# A minibinder against dihydrolipoyl dehydrogenase

## The starting design

The starting design is a helical minibinder of 92 residues. Its target is dihydrolipoyl dehydrogenase from Eubacteriales, possibly a single domain of the protein. All structures and outcomes described here come from prediction, and none from experiment.

Target sequence: MDNFKAVYKILTQLEKDMDLPHPQIEKIDHTALGVSENRWMCYMEMMEDCGYIKGASIMTDITGEKTCDCTNIQITLKGLEYLQENSIMRKLFYAARDIKSVTPGI

Starting binder: HGLRKFSKQEKDAIARRLENMGDALAKKNPKFKDIQSILNRIAAVVRGNLDPDALRDAIIDLAMAMGKHPGHEADFEEVVDFLQAFVVELNQ

The predicted pose of the binder on its target:
């Protein structure tokens, strides 16, 4: 998985989910992205450190293991600016997102 | 609620338009052969079953490939506008 493809997918999904009471994290977790849990945690930490997201609630224990309570993750204005600077990518990600699919869970 | 069904004639017209735009891009700048390849892949999905997962994946790959060509956004505008309009029609 291209690192920036993963980051762009996460930010695009969080932007889409701004219309919902809370984000659909299952669409952007490590299983959905096809990456290791540790790599996913790195993405979340880097995006929060850069100010693209907030509310990731990332914890590092004394062994160095990371955990995330990610139910309240929000995209920031800086994250929206990142998406806007890549407006062609944003338009295509929105088009892909909007394609209707069969009922999930079948 | 499902996706709009297109006739064979409509599918051929959409696919041909995508192929023509890809050909024009690659002729304009050989660096855009990666874009042409993905547009031909989308055309094949359209001519086939129009599988929404395959279409979604190909459009995401197209977005990433276009991102590798900074400063060429104007060259890609027609393709992007066409695909946005196509998805709107597909969802009706």
């Amino acid at each position: 998985m291209d690192n920036f493809k993963a980051v762009y997918k996460i930010l695009t999904q969080l932007e889409k989910d701004m219309d919902l009471p809370h984000p659909q994290i299952e669409k952007i977790d490590h299983t959905a992205l096809g990456v290791s849990e540790n790599r996913w945690m790195c993405y979340m930490e880097m995006m929060e450190d850069c100010g693209y997201i907030k509310g990731a609630s990332i914890m590092t224990d004394i062994t160095g293991e990371k955990t995330c309570d990610c139910t309240n993750i929000q995209i920031t204005l800086k994250g929206l600016e990142y998406l806007q600077e890549n407006s062609i990518m944003r338009k295509l990600f929105y088009a892909a997102r909007d394609i209707k699919s069969v009922t999930p869970g079948i | 609620h499902g996706l709009r069904k297109f006739s064979k004639q409509e599918k051929d017209a959409i696919a041909r338009r995508l192929e023509n735009m890809g050909d024009a891009l690659a002729k304009k700048n050989p660096k855009f052969k990666d874009i042409q390849s993905i547009l031909n892949r989308i055309a094949a999905v359209v001519r086939g079953n129009l599988d929404p997962d395959a279409l979604r994946d190909a459009i995401i790959d197209l977005a990433m490939a276009m991102g590798k060509h900074p400063g060429h956004e104007a060259d890609f505008e027609e393709v992007v506008d066409f695909l946005q309009a196509f998805v709107v029609e597909l969802n009706q």

Binder helices 3 and 4 lie against a largely hydrophobic target helix carrying I88, M89, L92, F93 and A96. Binder I59, L62, A63, M66, V80 and L83 gather around target L92. Further along, binder R56 and N91 hydrogen-bond to the target backbone where that helix gives way to the C-terminal tail.

Each mutant is made from, and compared with, the best design so far, called the template.

## The N-terminal loop and the main helical face

K5N, in the binder's N-terminal loop, is predicted to be neutral. Neither lysine nor asparagine keeps steady contact with the target, which probably explains the indifference. Nearby binder L3 picks up target V102 without apparent benefit.

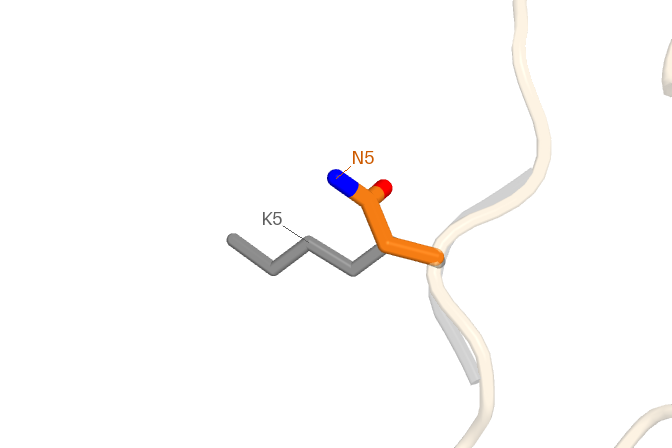
K5N with the old binder laid onto the new pose and no target residue near enough to draw; close-ups show old side chains in gray, new ones in orange and target residues in blue. Dashes in these pictures mark polar contacts in a single prediction; the text goes by what most predictions agree on, which may be fewer bonds.

I59M, in helix 3, leaves predicted binding about the same. Isoleucine rests on target L92 and A96, while the longer methionine meets A95 and A96. This looks like an even trade of hydrophobic contacts.

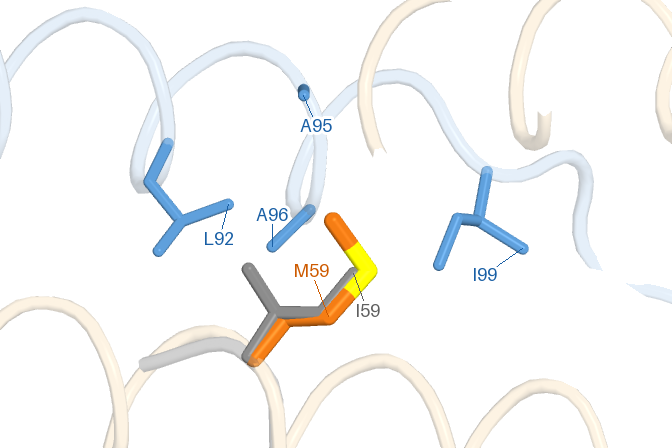
I59M with target L92, A95, A96 and I99.

E73M and Q84E, both in helix 4, are together predicted to be neutral. In the template, E73 lies against target I88 and Q84 against target K91. Methionine could suit the former and glutamate the latter, but the mutant's pose is too uncertain to show either pairing.

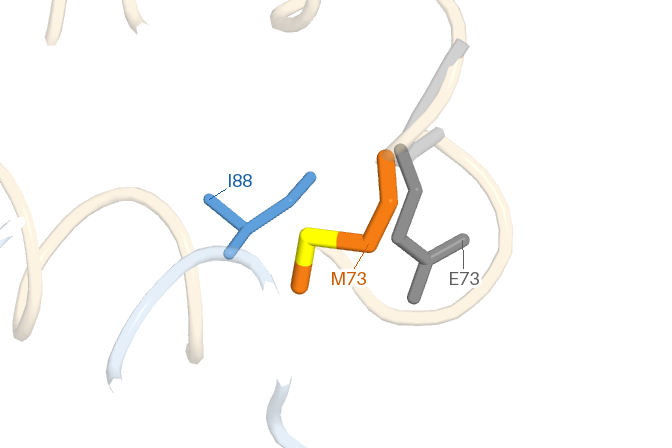
E73M beside target I88, with the mutant laid onto the template's pose.

R56D, in helix 3, is predicted to diminish binding. The arginine lies along target A96 and I99 and hydrogen-bonds to their backbone. The mutant has no reliable pose, but aspartate is short and cannot donate hydrogen bonds to backbone carbonyls, a likely cause of the loss.

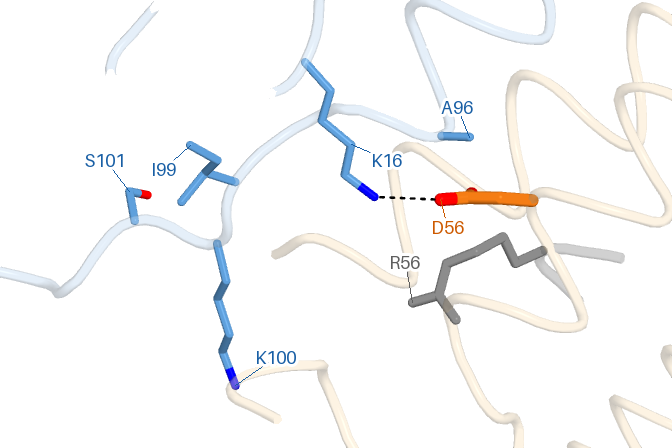
R56D with target K16, A96, I99, K100 and S101.

Combining D61Y in helix 3 with V87L in helix 4 is predicted to be deleterious. D61 has no steady target partner in this template, whereas V87 nestles against target A95, D98 and I99. Leucine may crowd that spot, but the new contacts are unresolved and either mutation could be responsible.

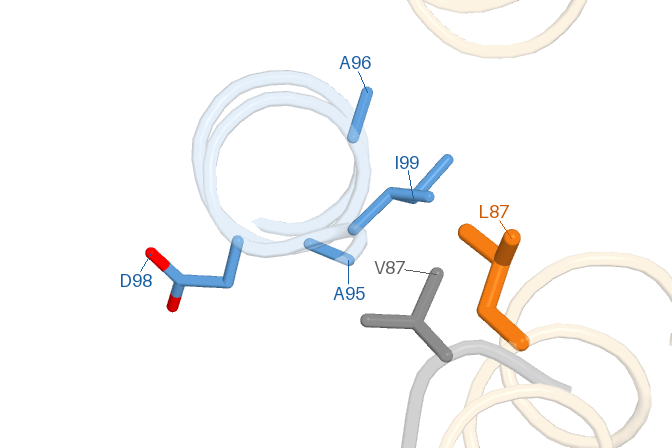
V87L with target A95, A96, D98 and I99.

Predicted binding falls with L83R. This helix 4 leucine is part of the cluster around target L92. The mutant cannot be placed with confidence, though a long, charged side chain is plausibly costly in such nonpolar surroundings.

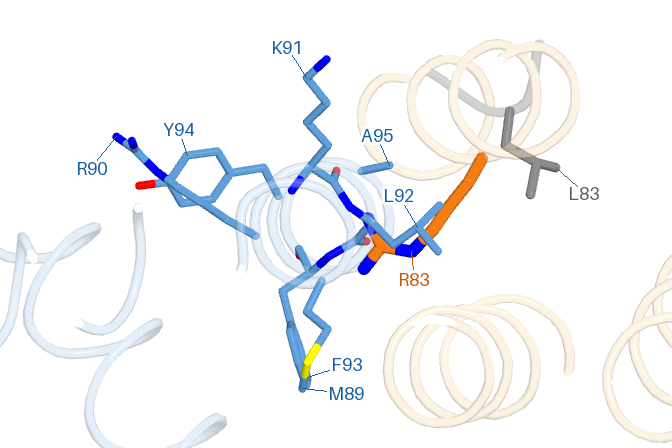
L83R near target K91, L92, F93 and A95, with the mutant laid onto the template's pose.

## Around target M89 and L92

M64I, in helix 3, is predicted to make little difference. Methionine reaches target K5 and M89, while the shorter isoleucine keeps only K5. The contact between the two methionines appears dispensable in this template.

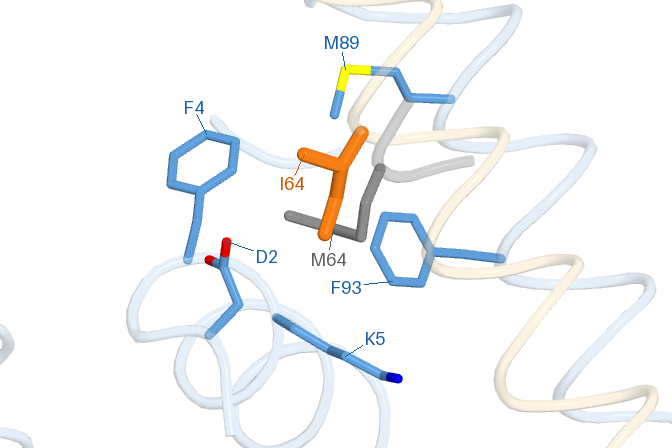
M64I with target D2, F4, K5, M89 and F93.

For L62I, also in helix 3, the prediction is neutral. The leucine touches target L92, and isoleucine preserves its size and hydrophobicity. Whether it preserves the contact is unclear, since the mutant's placement is doubtful.

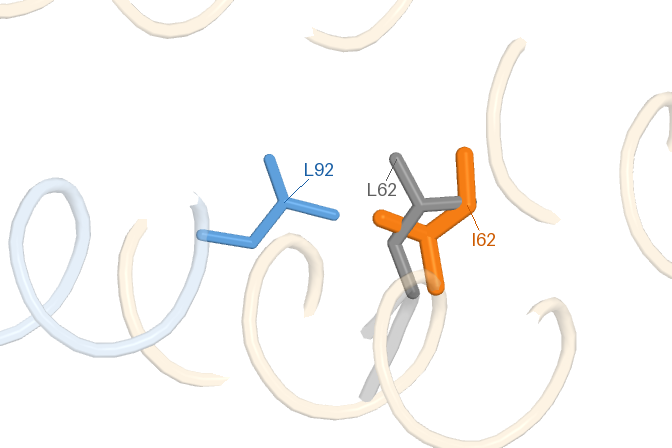
L62I beside target L92.

## Helix 4 and the target's tail

L90E, near the end of helix 4, is predicted to be deleterious. The leucine only grazes target I99 and the mutant has no dependable pose, so contacts explain little. Glutamate may disturb the binder's own packing or sit poorly near that isoleucine.

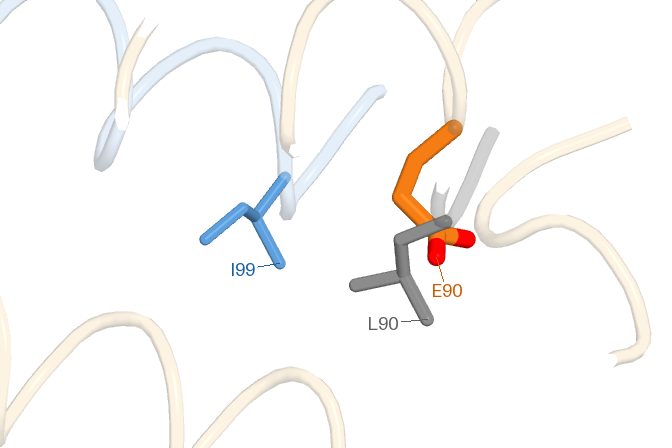
L90E beside target I99.

The helix 4 pair V80Y and Q84W is predicted to diminish binding. V80 fits among target I88, K91 and L92, and Q84 also leans on K91. Two large aromatics may overfill this space, although their positions are uncertain and their effects cannot be separated.

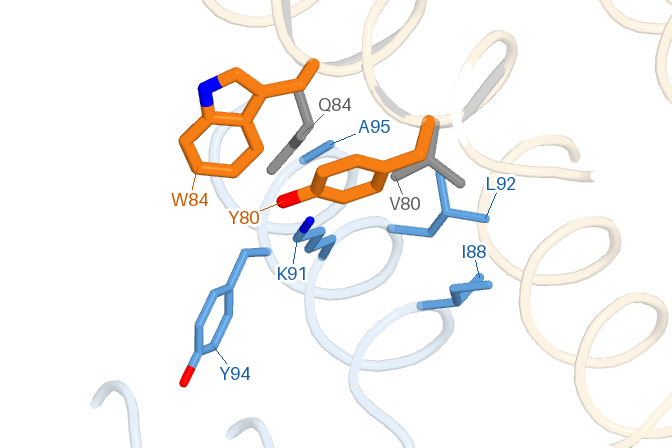
V80Y and Q84W near target I88, K91, L92, Y94 and A95, with the mutant laid onto the template's pose.

N91R, at the binder's C-terminal end, lowers predicted binding. The asparagine hydrogen-bonds to the backbone of target D98 and K100, while its own backbone also bonds to K100. No trustworthy pose emerges for arginine, which probably cannot reproduce this short-range geometry and brings positive charge near the lysine.

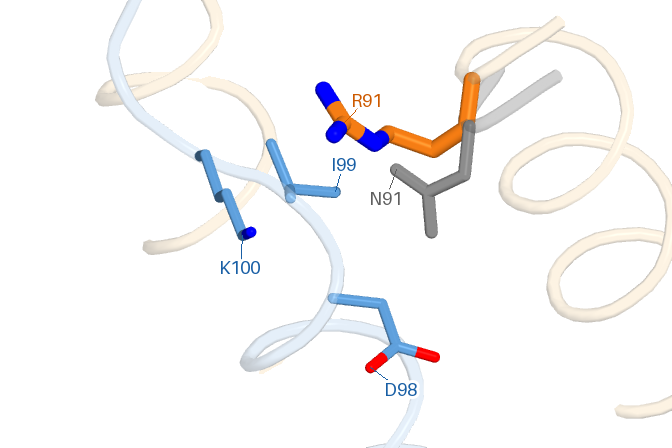
N91R with target D98, I99 and K100.

## Helix 3 along the target helix

Together, L55F and L62R are predicted to be deleterious. L55 ordinarily contacts target I99, and L62 contacts target L92. Charge beside L92 would echo L83R, but the bulkier phenylalanine could also be at fault, and the pose is too unsure to decide. The starting design is still the template.

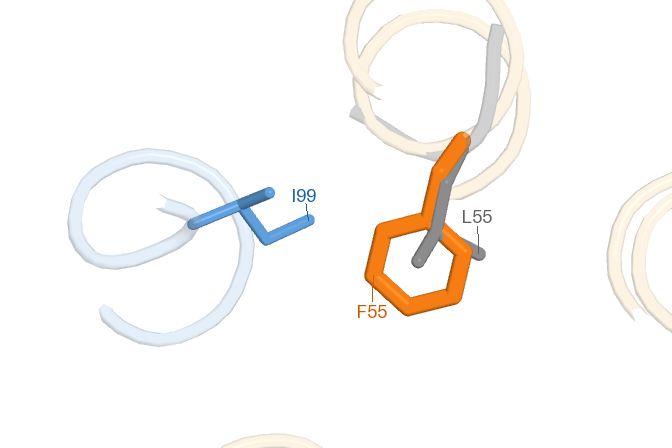
L55F beside target I99, with the mutant laid onto the template's pose.

I60E is predicted to boost binding greatly. Isoleucine touches target F93 and A96. Glutamate keeps those contacts and also forms salt bridges with K5 and K9 on the target's N-terminal helix. Binder D57 gains a salt bridge to target K5 too, while binder V87 loses touch with target D98.

The position lies where a hydrophobic patch meets a basic one, and glutamate seems to serve both, with its methylenes on the first and its carboxylate at the second. This mutant becomes the template.

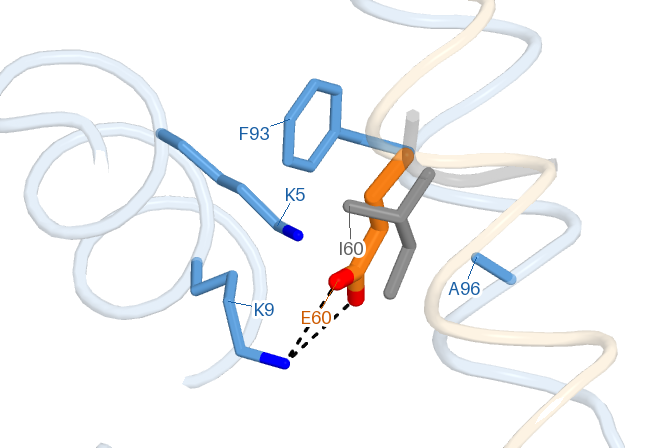
I60E with target K5, K9, F93 and A96.

E60F is predicted to be strongly deleterious. Phenylalanine cannot form the salt bridges to target K5 and K9, and the mutant lacks a credible pose. With both isoleucine and phenylalanine well behind glutamate, charge appears to matter more here than hydrophobic bulk.

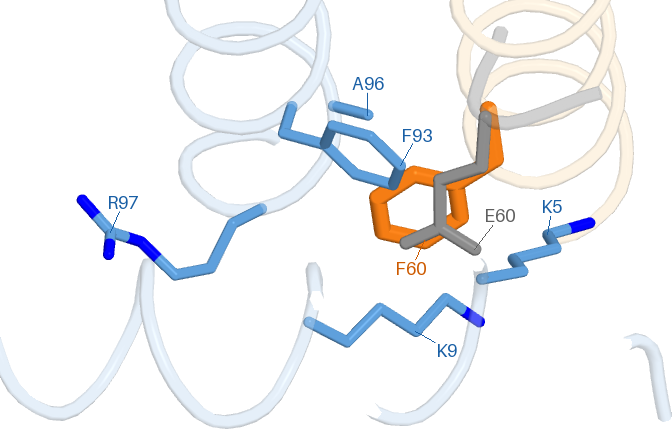
E60F with target K5, K9, F93, A96 and R97.

A63G is predicted to be beneficial. Alanine presses against target M89, L92 and F93, which glycine only brushes, and binder R56 gains a hydrogen bond to the backbone of target K100. Glycine usually destabilizes a helix, but removing the methyl may let the two proteins settle into a better fit. A63G joins I60E in the template.

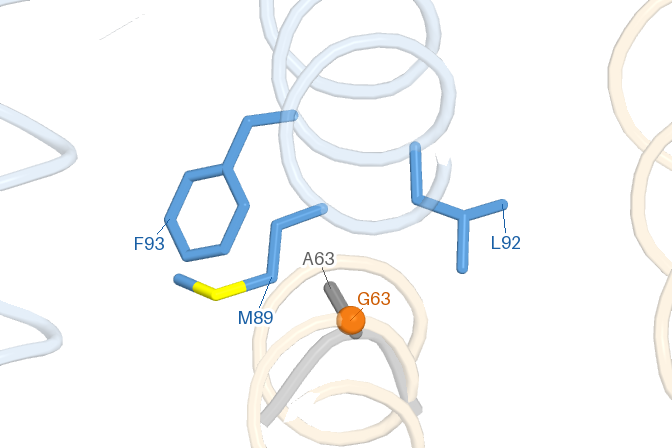
A63G with target M89, L92 and F93.

## Outlying positions and the interface helices

The pair P70K and Q84I is predicted to boost binding. Position 70, in the loop between helices 3 and 4, stays clear of the target with either residue. Isoleucine at 84 meets target K91 as glutamine does, and may better suit the lysine's aliphatic stem. The contacts do not show which mutation helps, and both are carried forward.

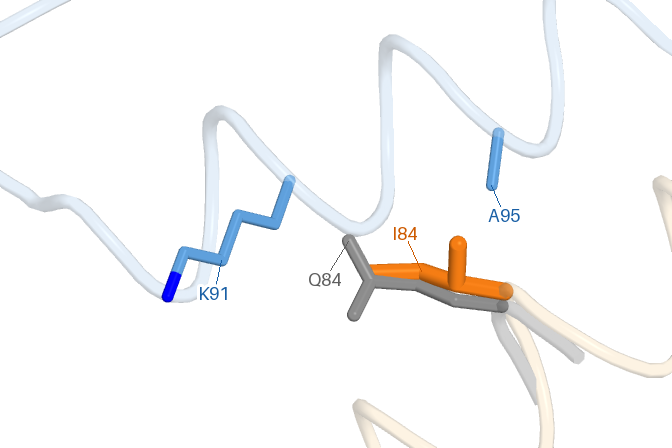
Q84I with target K91 and A95.

D34R in helix 2, combined with the reversion G63A, is predicted to diminish binding. Position 34 makes no lasting target contact before or after. The restored alanine packs against target L92 and F93, and binder R56 trades its hydrogen bond to the backbone of target K100 for one to A96. This agrees with the earlier preference for glycine, though D34R may contribute. The template is unchanged.

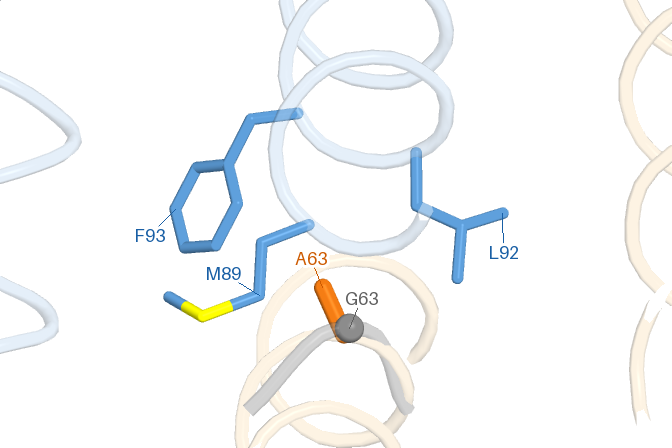
G63A with target M89, L92 and F93.

R56H is predicted to diminish binding sharply. In this template, arginine packs against target A96 and I99 and hydrogen-bonds to S101 and the backbone of I99 and K100. Histidine keeps A96 but otherwise engages the terminal I106, through packing and a bond to its backbone, and binder V87 loses target A95. Like aspartate, histidine seems to lack the reach and hydrogen-bond donors needed to hold the start of the tail.

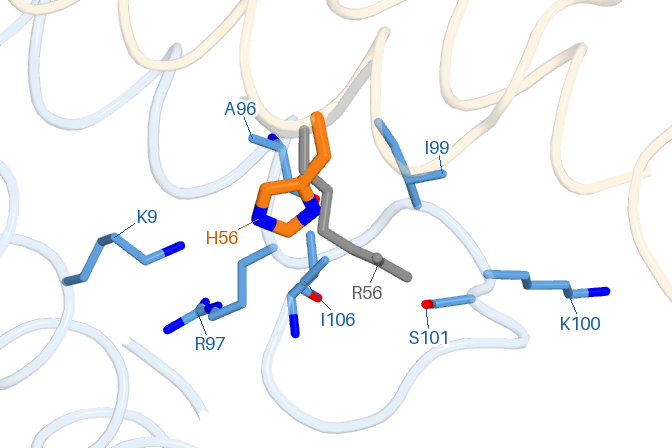
R56H with target K9, A96, I99, K100, S101 and I106.

## The final interface

The best design carries I60E, A63G, P70K and Q84I. It is predicted to bind far better than the starting design, and its interface is modelled with confidence.

Final binder: HGLRKFSKQEKDAIARRLENMGDALAKKNPKFKDIQSILNRIAAVVRGNLDPDALRDAIEDLGMAMGKHKGHEADFEEVVDFLIAFVVELNQ

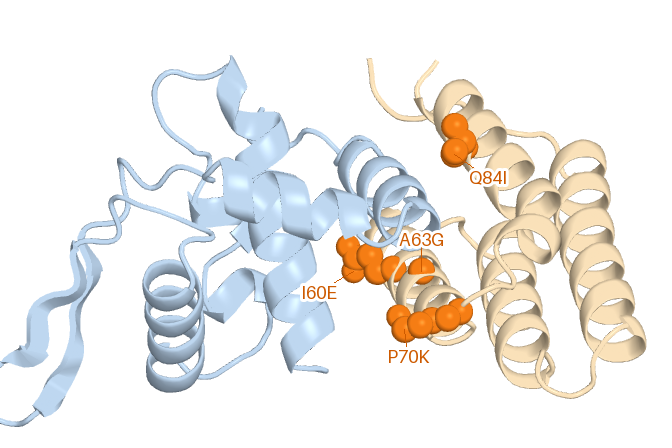
The whole final complex, with the target in pale blue, the binder in pale orange and side chains that differ from the start as orange spheres.

The predictions favor acidic side chains facing target K5 and K9. Glutamate at binder position 60 gives the largest gain, and binder D57 and D61 also pair with target K5 in the final model. Hydrophobic residues at 60 do much less well.

At the target's tail, the predictions favor binder R56 and N91, both of which hydrogen-bond to the backbone. Aspartate or histidine at 56 and arginine at 91 are best avoided, as is glutamate in place of binder L90.

Between these polar anchors, the target helix appears to want aliphatic side chains of moderate size, at binder positions 55, 59, 62, 80, 83 and 87, with glycine at 63. Conservative swaps at 59, 62 and 64 are tolerated, and isoleucine at 84 is favored in combination with K70. Mutants that put arginine beside target L92 or add bulk along this face of helix 4 are predicted to bind less well, although most of that evidence comes from paired mutations.